Side-chain changes in a minibinder against a transcriptional repressor

The target was a transcriptional repressor from an Acholeplasmataceae bacterium, possibly a single domain of it.

Target sequence: MLKMTKQRKRILNYLRNSATPVSAETIYLKEAEHLNLSTVYRALDAFFAHNLVTKFQLKNTTYYLLKTKPHKHYLICEECGNMTEIGCFINDDIKVTAEKHDFLIKYHDLTIYGLCKNCQRD

Starting binder sequence: NPFMTARELAEELRRQGKSDEEIVFLLDDYELAMAAAGASQDELDAYDDENVEVLNEYGIPAEERRRFFLRRQ

A model of the two together, with the target as the first chain:
């Protein structure tokens, strides 16, 4: 079981209250009165190793979000970084395909990359 | 396995004439080195708490630490 220190609880609470995925750097900048940058990196690595968070890359930055029920997926604009929450849409076709391959679905991860309306403009 | 405390290291860095910005980043780098060298979570937590405390005593509040970080971006 993951040891939940005072600092780790603070970081997890930040993630719980965040409307969008966040980077380690954002958490540090918001919580610098209480946390060091190394503490944030180590906590996020531990959370990921224990399946408490999921992560994705945008350019050279890693973003983290808390795994929840119902779980959330995002549309990510590659130009401006805008993140639009979307629902989970695993459908019966995917489940049937997994059954045909004798595959037990445990979890999935889905992040969609593209351009928001504003970044489609010249 | 005798790690320096955040206070001991900060005092040494100040004696060496390091700037406030250098001290902030070197204290953070040392925590990462402690972890890589096998320091326990309790040791890391104690170092981290003292690190913040020492920086506040030195007059390097969170606002300054944020400014230092943003400068490196």
């Amino acid at each position: 079981m993951l040891k939940m220190t005072k600092q780790r609880k603070r970081i997890l609470n930040y993630l719980r209250n965040s409307a969008t995925p966040v980077s380690a750097e954002t958490i540090y900048l918001k919580e610098a009165e209480h946390l060091n940058l190394s503490t944030v990196y180590r906590a996020l690595d531990a959370f990921f190793a224990h399946n408490l968070v999921t992560k994705f890359q945008l350019k050279n930055t890693t973003y983290y979000l808390l795994k929840t029920k119902p779980h959330k997926h995002y549309l990510i604009c590659e130009e401006c970084g805008n993140m639009t929450e979307i629902g989970c849409f695993i459908n019966d076709d995917i489940k049937v395909t997994a059954e045909k391959h004798d595959f037990l679905i445990k979890y999935h991860d889905l992040t969609i990359y593209g351009l928001c309306k504003n970044c489609q403009r010249d | 396995n005798p790690f320096m405390t955040a206070r001991e290291l900060a005092e040494e860095l100040r004696r060496q004439g390091k700037s406030d910005e250098e001290i902030v980043f070197l204290l953070d780098d040392y925590e990462l080195a402690m972890a890589a060298a096998g320091a326990s979570q309790d040791e890391l937590d104690a170092y981290d708490d003292e690190n913040v405390e020492v920086l506040n005593e030195y007059g390097i509040p969170a606002e300054e630490r944020r400014r230092f970080f943003l400068r490196r971006q």

All structures and effects on binding described here come from computation, and none was measured.

The first mutant of the starting design, which served as the parent, was Asp28Tyr/Ala62Lys. Asp28, in the binder's second helix, had hydrogen bonded to the target's Ser38, while Ala62, in the fourth, had rested against the target's loop residues Ala32 and Glu33. By the model, the mutant was less likely to bind. It had no reliable placement on the target, so the loss could not be traced to either change.

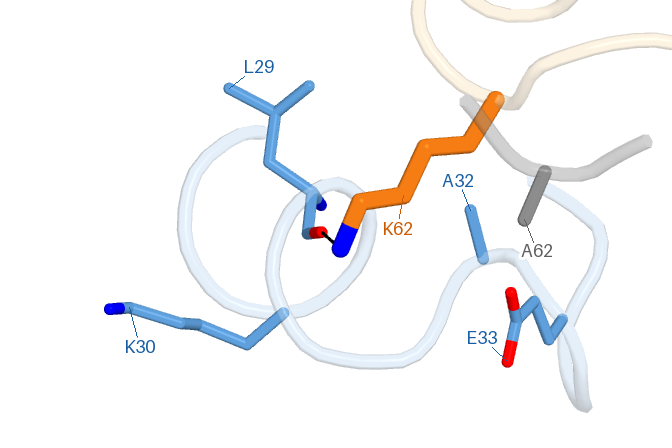
Ala62Lys is shown with the old side chain in gray, the new one in orange, and target residues Leu29, Lys30, Ala32 and Glu33 in blue. Here and below, any dashes link polar atoms that lie close in one sampled model; only those that persist from model to model count as bonds in the text.

Asp28Ala/Leu32Phe altered two binder residues that both lay against the target's Ser38. The result was a poorer predicted binder, with no dependable pose. Alanine cannot hydrogen bond through its side chain and phenylalanine needs more room than leucine, but their effects were not separated.

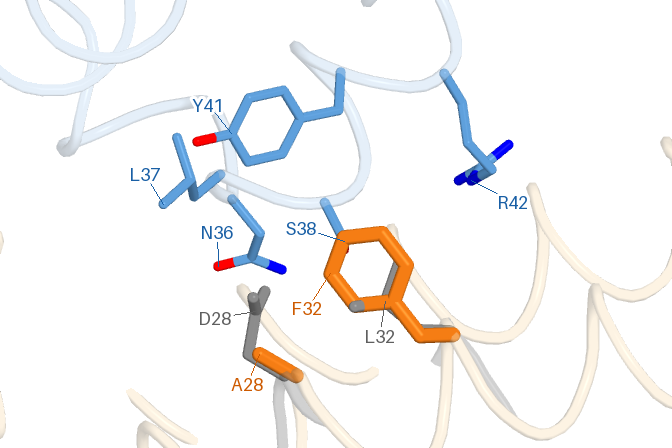
Leu32Phe and Asp28Ala are shown near target residues Asn36, Leu37, Ser38 and Arg42.

Asp45Arg reversed the charge of a third-helix residue that had touched the target's Thr5. This was predicted to be damaging, and the complex became uncertain. Thr5 lies among Lys3, Lys6 and Arg8 of the target, a basic stretch that probably disfavors another positive charge.

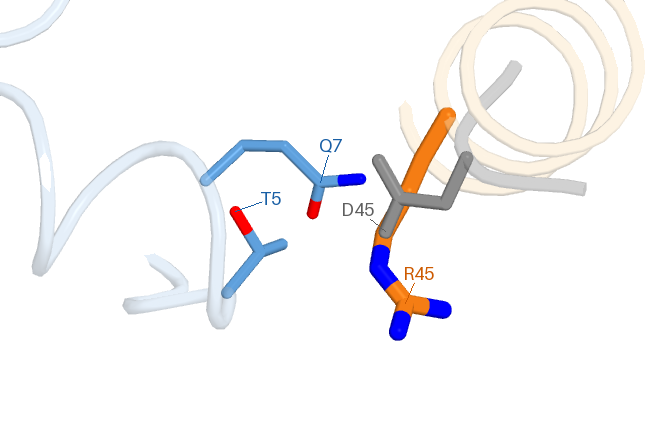
Asp45Arg is shown with target residues Thr5 and Gln7.

Glu31His replaced a second-helix residue that had hydrogen bonded to the target's Ser38 and formed a salt bridge with its Arg42. The change was predicted to be tolerated, without a gain, and the parent was retained. Histidine kept the bond to Ser38 and lay against Arg42, suggesting that the salt bridge was dispensable.

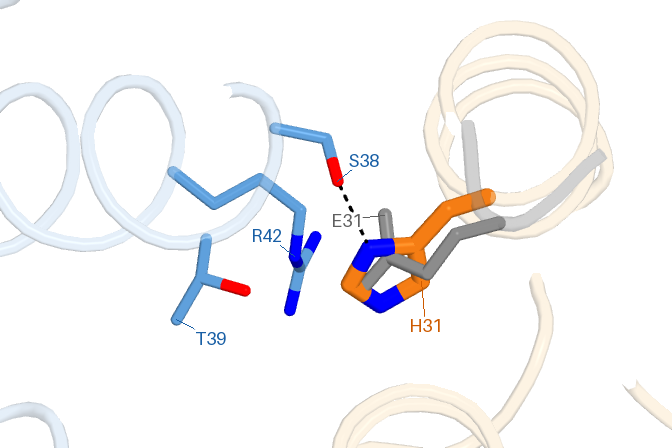
Glu31His is shown with target residues Ser38, Thr39 and Arg42.

Glu31Asn/Ala35Trp changed the same glutamate together with an alanine one turn along, which had only grazed the target's Arg42. The modelled interaction was about as strong as before, and neither change was kept. Asn31 touched Ser38 and hydrogen bonded to Arg42, while Trp35 reached the target's Arg42 and Asp45. The added surface may simply have offset the lost charge pair.

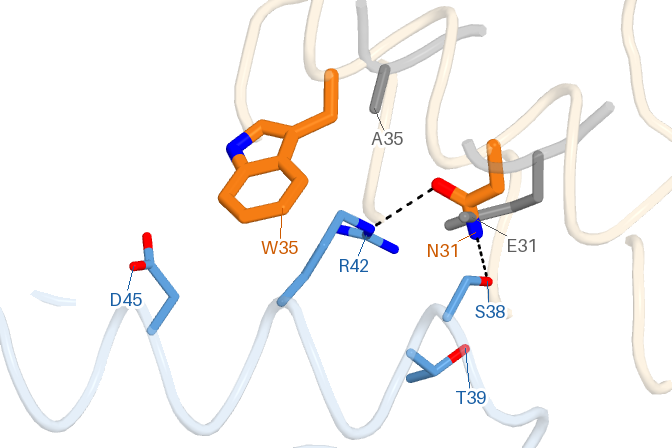
Glu31Asn and Ala35Trp are shown with target residues Ser38, Thr39, Arg42 and Asp45.

In Ala62Pro/Arg65Phe, both changes fell in the fourth helix, where Ala62 had met the target's Ala32 and Glu33, and Arg65 had hydrogen bonded to the backbone of Ala32. The modelled interaction got weaker, and no pose could be trusted. Proline may have disturbed the helix, and phenylalanine could not supply the hydrogen bond.

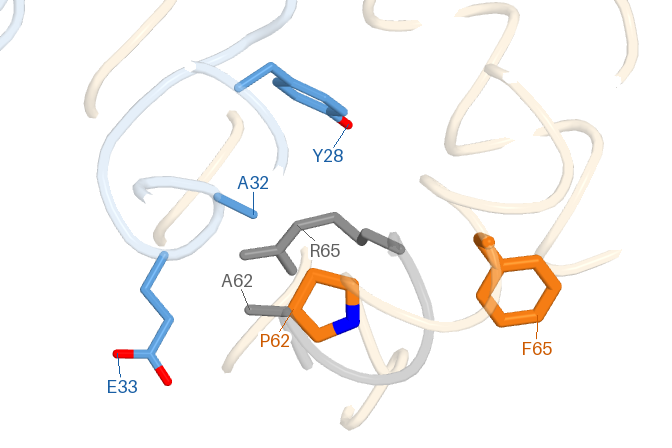
Ala62Pro and Arg65Phe are shown with target residues Tyr28, Ala32 and Glu33.

Asn51Thr/Phe69Arg combined a residue at the edge of the target's Asn36 with a fourth-helix ring that had nestled among its Glu25, Tyr28, Leu29 and Leu37. The model made this mutant less likely to bind and gave it no settled position. A charge in that largely hydrophobic patch was a plausible cause, although Thr51 may have contributed.

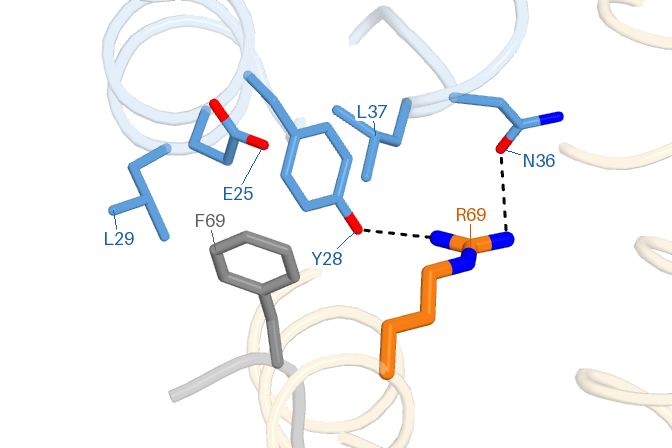
Phe69Arg is shown with target residues Glu25, Tyr28, Leu29, Asn36 and Leu37.

Ala62Arg/Phe69Leu changed the same ring, along with the alanine beside the target's Ala32 and Glu33. The pair was predicted to be damaging and left the pose unresolved. Leucine, though hydrophobic, may have filled the patch less well, or arginine may have crowded the loop.

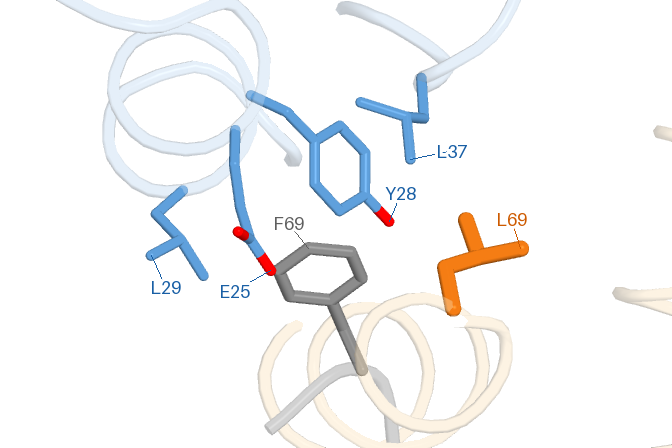
Phe69Leu is shown with target residues Glu25, Tyr28, Leu29 and Leu37.

Leu44Phe/Ala62Tyr placed aromatic rings where a third-helix leucine had leaned on the target's Arg42 and where the alanine had met its Ala32 and Glu33. This gave a poorer predicted binder without a credible pose. Every replacement of Ala62 had now accompanied a loss, hinting at limited space, but each had come with a second change.

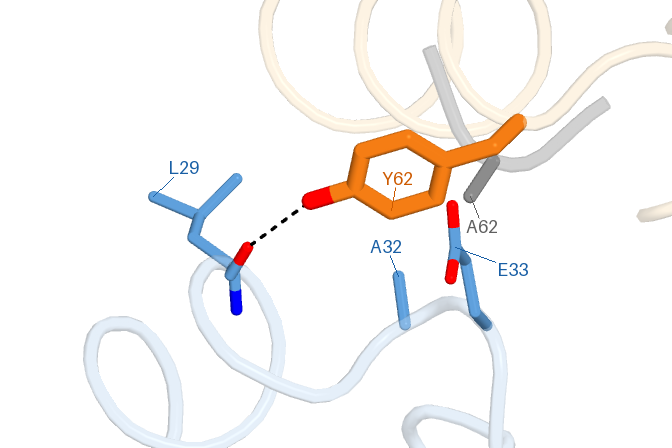
Ala62Tyr is shown with target residues Leu29, Ala32 and Glu33.

Asp28Trp/Gln41Glu replaced the aspartate bonded to the target's Ser38 and a third-helix glutamine that had hydrogen bonded to its Arg8. The modelled interaction got stronger, and the mutant became the parent. Trp28 hydrogen bonded to the target's Asn36, and Glu41 formed salt bridges with Arg8 and Arg42. The binder's Asp45 left Thr5 and paired with Arg42, and its Asp48 gained a bond to Asn36. Better charge matching and the new indole contact could both have helped.

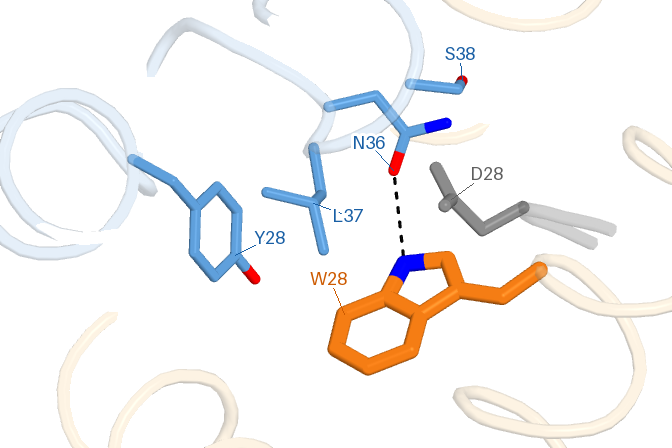
Asp28Trp is shown with target residues Tyr28, Asn36, Leu37 and Ser38.

Asp48Asn removed a charge from the third helix, where the aspartate had bonded to the target's Asn36, Ser38 and Thr39 and formed a salt bridge with Arg42. The change was predicted to be advantageous and was carried forward. Asn48 gave up Ser38 and Arg42 but kept Asn36 and Thr39, touched Gln7, and hydrogen bonded to the backbone of His34 and Asn36. An amide can donate hydrogen bonds to backbone carbonyls, as a carboxylate cannot, which probably suited this target loop.

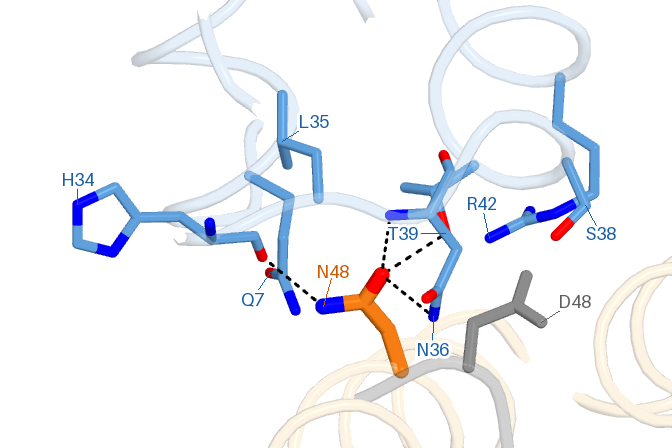
Asp48Asn is shown with target residues Gln7, His34, Leu35, Asn36, Ser38, Thr39 and Arg42.

Asp45Glu lengthened a side chain that, in the new parent, touched the target's Thr5, while its backbone bonded to Gln7. By the model, the mutant was about as likely to bind, and it was not adopted. Glu45 reached Lys6 and Gln7 and bonded to the Lys6 backbone, but the binder's Trp28 lost its bond to Asn36. Either acid seemed to suit this basic stretch.

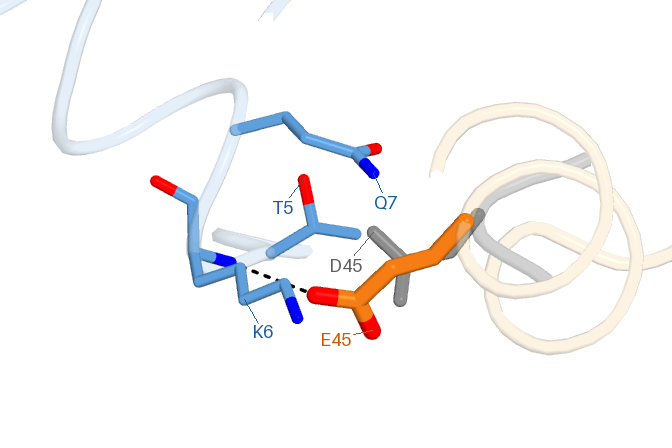
Asp45Glu is shown with target residues Thr5, Lys6 and Gln7.

Leu44Phe was next made alone, at the leucine that lay against the target's Arg42. The mutant was a much poorer predicted binder. The ring still met Arg42, but in the second helix Trp28 lost its bond to the target's Asn36, Glu31 bonded to Asn36 and stopped packing against Thr39, and Leu32 left Ser38. In this setting the ring apparently unsettled its neighbors, although these shifts hardly explained so large a loss.

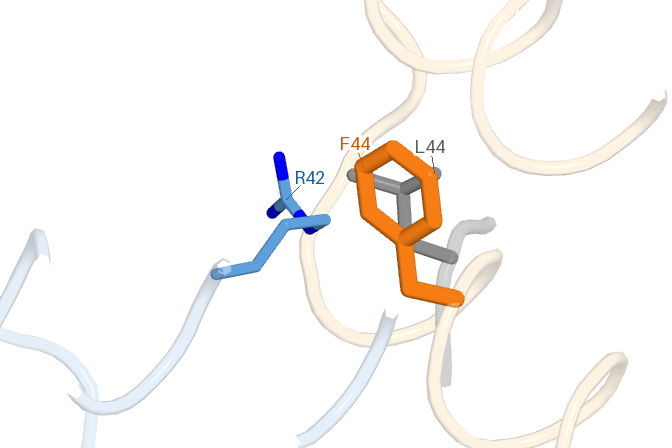
Leu44Phe is shown with target residue Arg42.

Glu41Lys reversed the charge that paired with the target's Arg8 and Arg42. The modelled interaction got far weaker, and no reliable complex remained. Lysine would both forfeit the salt bridges and face repulsion from the arginines, the likely reason for the drop.

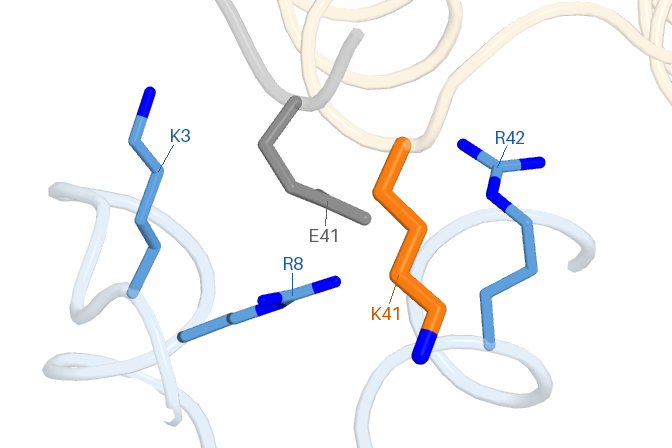
Glu41Lys is shown with target residues Lys3, Arg8 and Arg42.

Leu32Lys/Arg65Leu changed a leucine lying on the target's Ser38 and Arg42, and the arginine bonded to the backbone of its Ala32. The combination was predicted to be damaging. Lys32 found no lasting partner, Leu65 touched Ala32 without the hydrogen bond, and Trp28 came away from the target's Tyr28 and Asn36. Either a positive charge near Arg42 or the missing backbone bond might have been responsible.

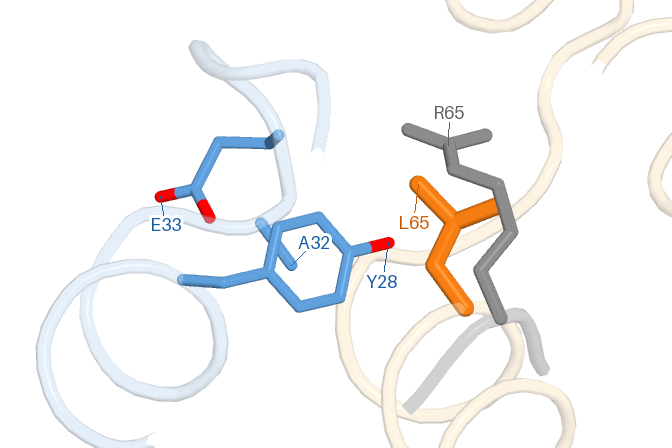
Arg65Leu is shown with target residues Tyr28, Ala32 and Glu33.

Asn48Ile/Arg65Lys replaced the amide bonded to the target's His34, Asn36 and Thr39, together with the arginine bonded to its Ala32. The mutant was far less likely to bind, by the model. Lys65 preserved the backbone bond, whereas Ile48 merely touched Thr39. The loss of the amide's hydrogen bonds was therefore the likelier cause, though it was not isolated.

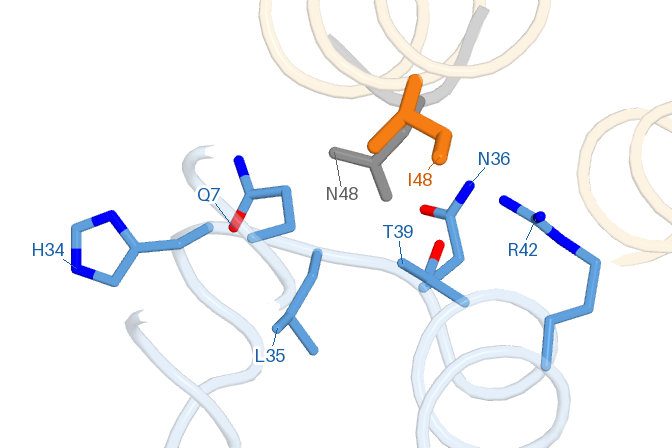
Asn48Ile is shown with target residues Gln7, His34, Leu35, Asn36, Thr39 and Arg42.

In Glu31Gln/Leu44Phe, the glutamate had bonded to the target's Ser38 and Thr39 and paired with Arg42, and the leucine had rested on Arg42. This mutant was a better predicted binder and became the parent. Gln31 hydrogen bonded to Asn36, Ser38 and Thr39, Phe44 lay against Thr39 and Arg42, and the binder's Asp45 gained bonds to the backbone of Lys6 and Gln7. Since Leu44Phe alone had been very damaging in the same parent, the ring's value depended on position 31, perhaps because a neutral amide sat more comfortably beside it than a carboxylate. Glu31Gln was not tested alone.

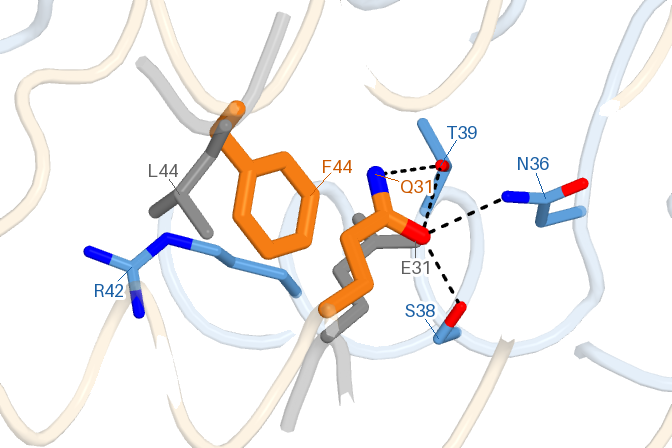
Glu31Gln and Leu44Phe are shown with target residues Asn36, Ser38, Thr39 and Arg42.

Gln31Phe/Asn48Leu put hydrophobic side chains in place of two amides that together bonded to the target's His34, Asn36, Ser38 and Thr39. The modelled interaction became much weaker, with no convincing pose. Neither replacement could hydrogen bond through its side chain, which presumably left polar target groups without partners.

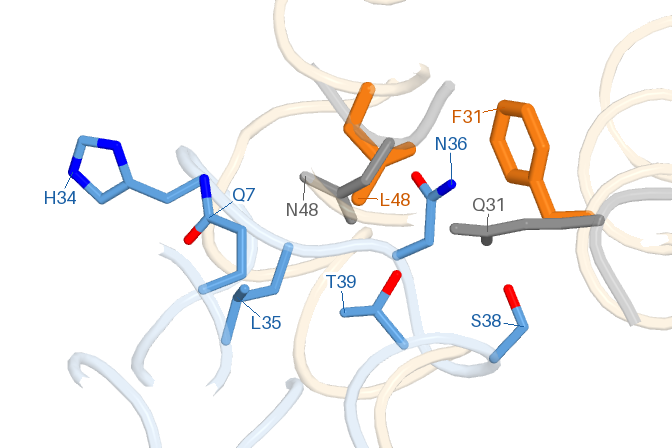
Asn48Leu and Gln31Phe, laid onto the parent's pose, are shown with target residues Gln7, His34, Leu35, Asn36, Ser38 and Thr39.

The best design overall carried Asp28Trp/Glu31Gln/Gln41Glu/Leu44Phe/Asp48Asn. It was a far better predicted binder than the starting design, and its interface was modelled with confidence.

Final binder sequence: NPFMTARELAEELRRQGKSDEEIVFLLWDYQLAMAAAGASEDEFDAYNDENVEVLNEYGIPAEERRRFFLRRQ

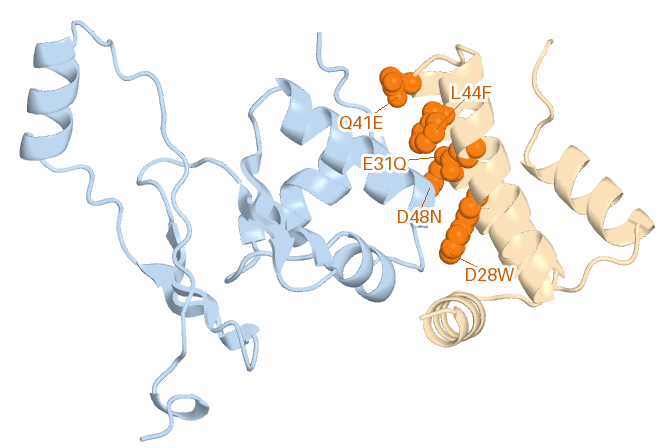
The final complex is shown with the target in pale blue, the binder in pale orange, and the side chains that differ from the start as orange spheres.

The predictions favored acidic binder residues opposite the target's basic surface, with Glu41 between Arg8 and Arg42, Asp42 beside Lys3, Asp49 beside Lys6, and either acid at position 45. Along the target's polar stretch from His34 to Thr39, they favored neutral amides, Asn48 and Gln31, accompanied by Trp28 against Tyr28, Asn36 and Leu37. Phe44 was favored only together with Gln31. In the fourth helix, the preferred designs kept Phe69 on the hydrophobic patch around the target's Leu29, a small residue at 62, and a hydrogen-bond donor at 65, although this evidence came from paired changes. The predictions argued against positive charge at binder positions 41 and 45 and, again from paired changes, against a hydrophobic side chain at 48.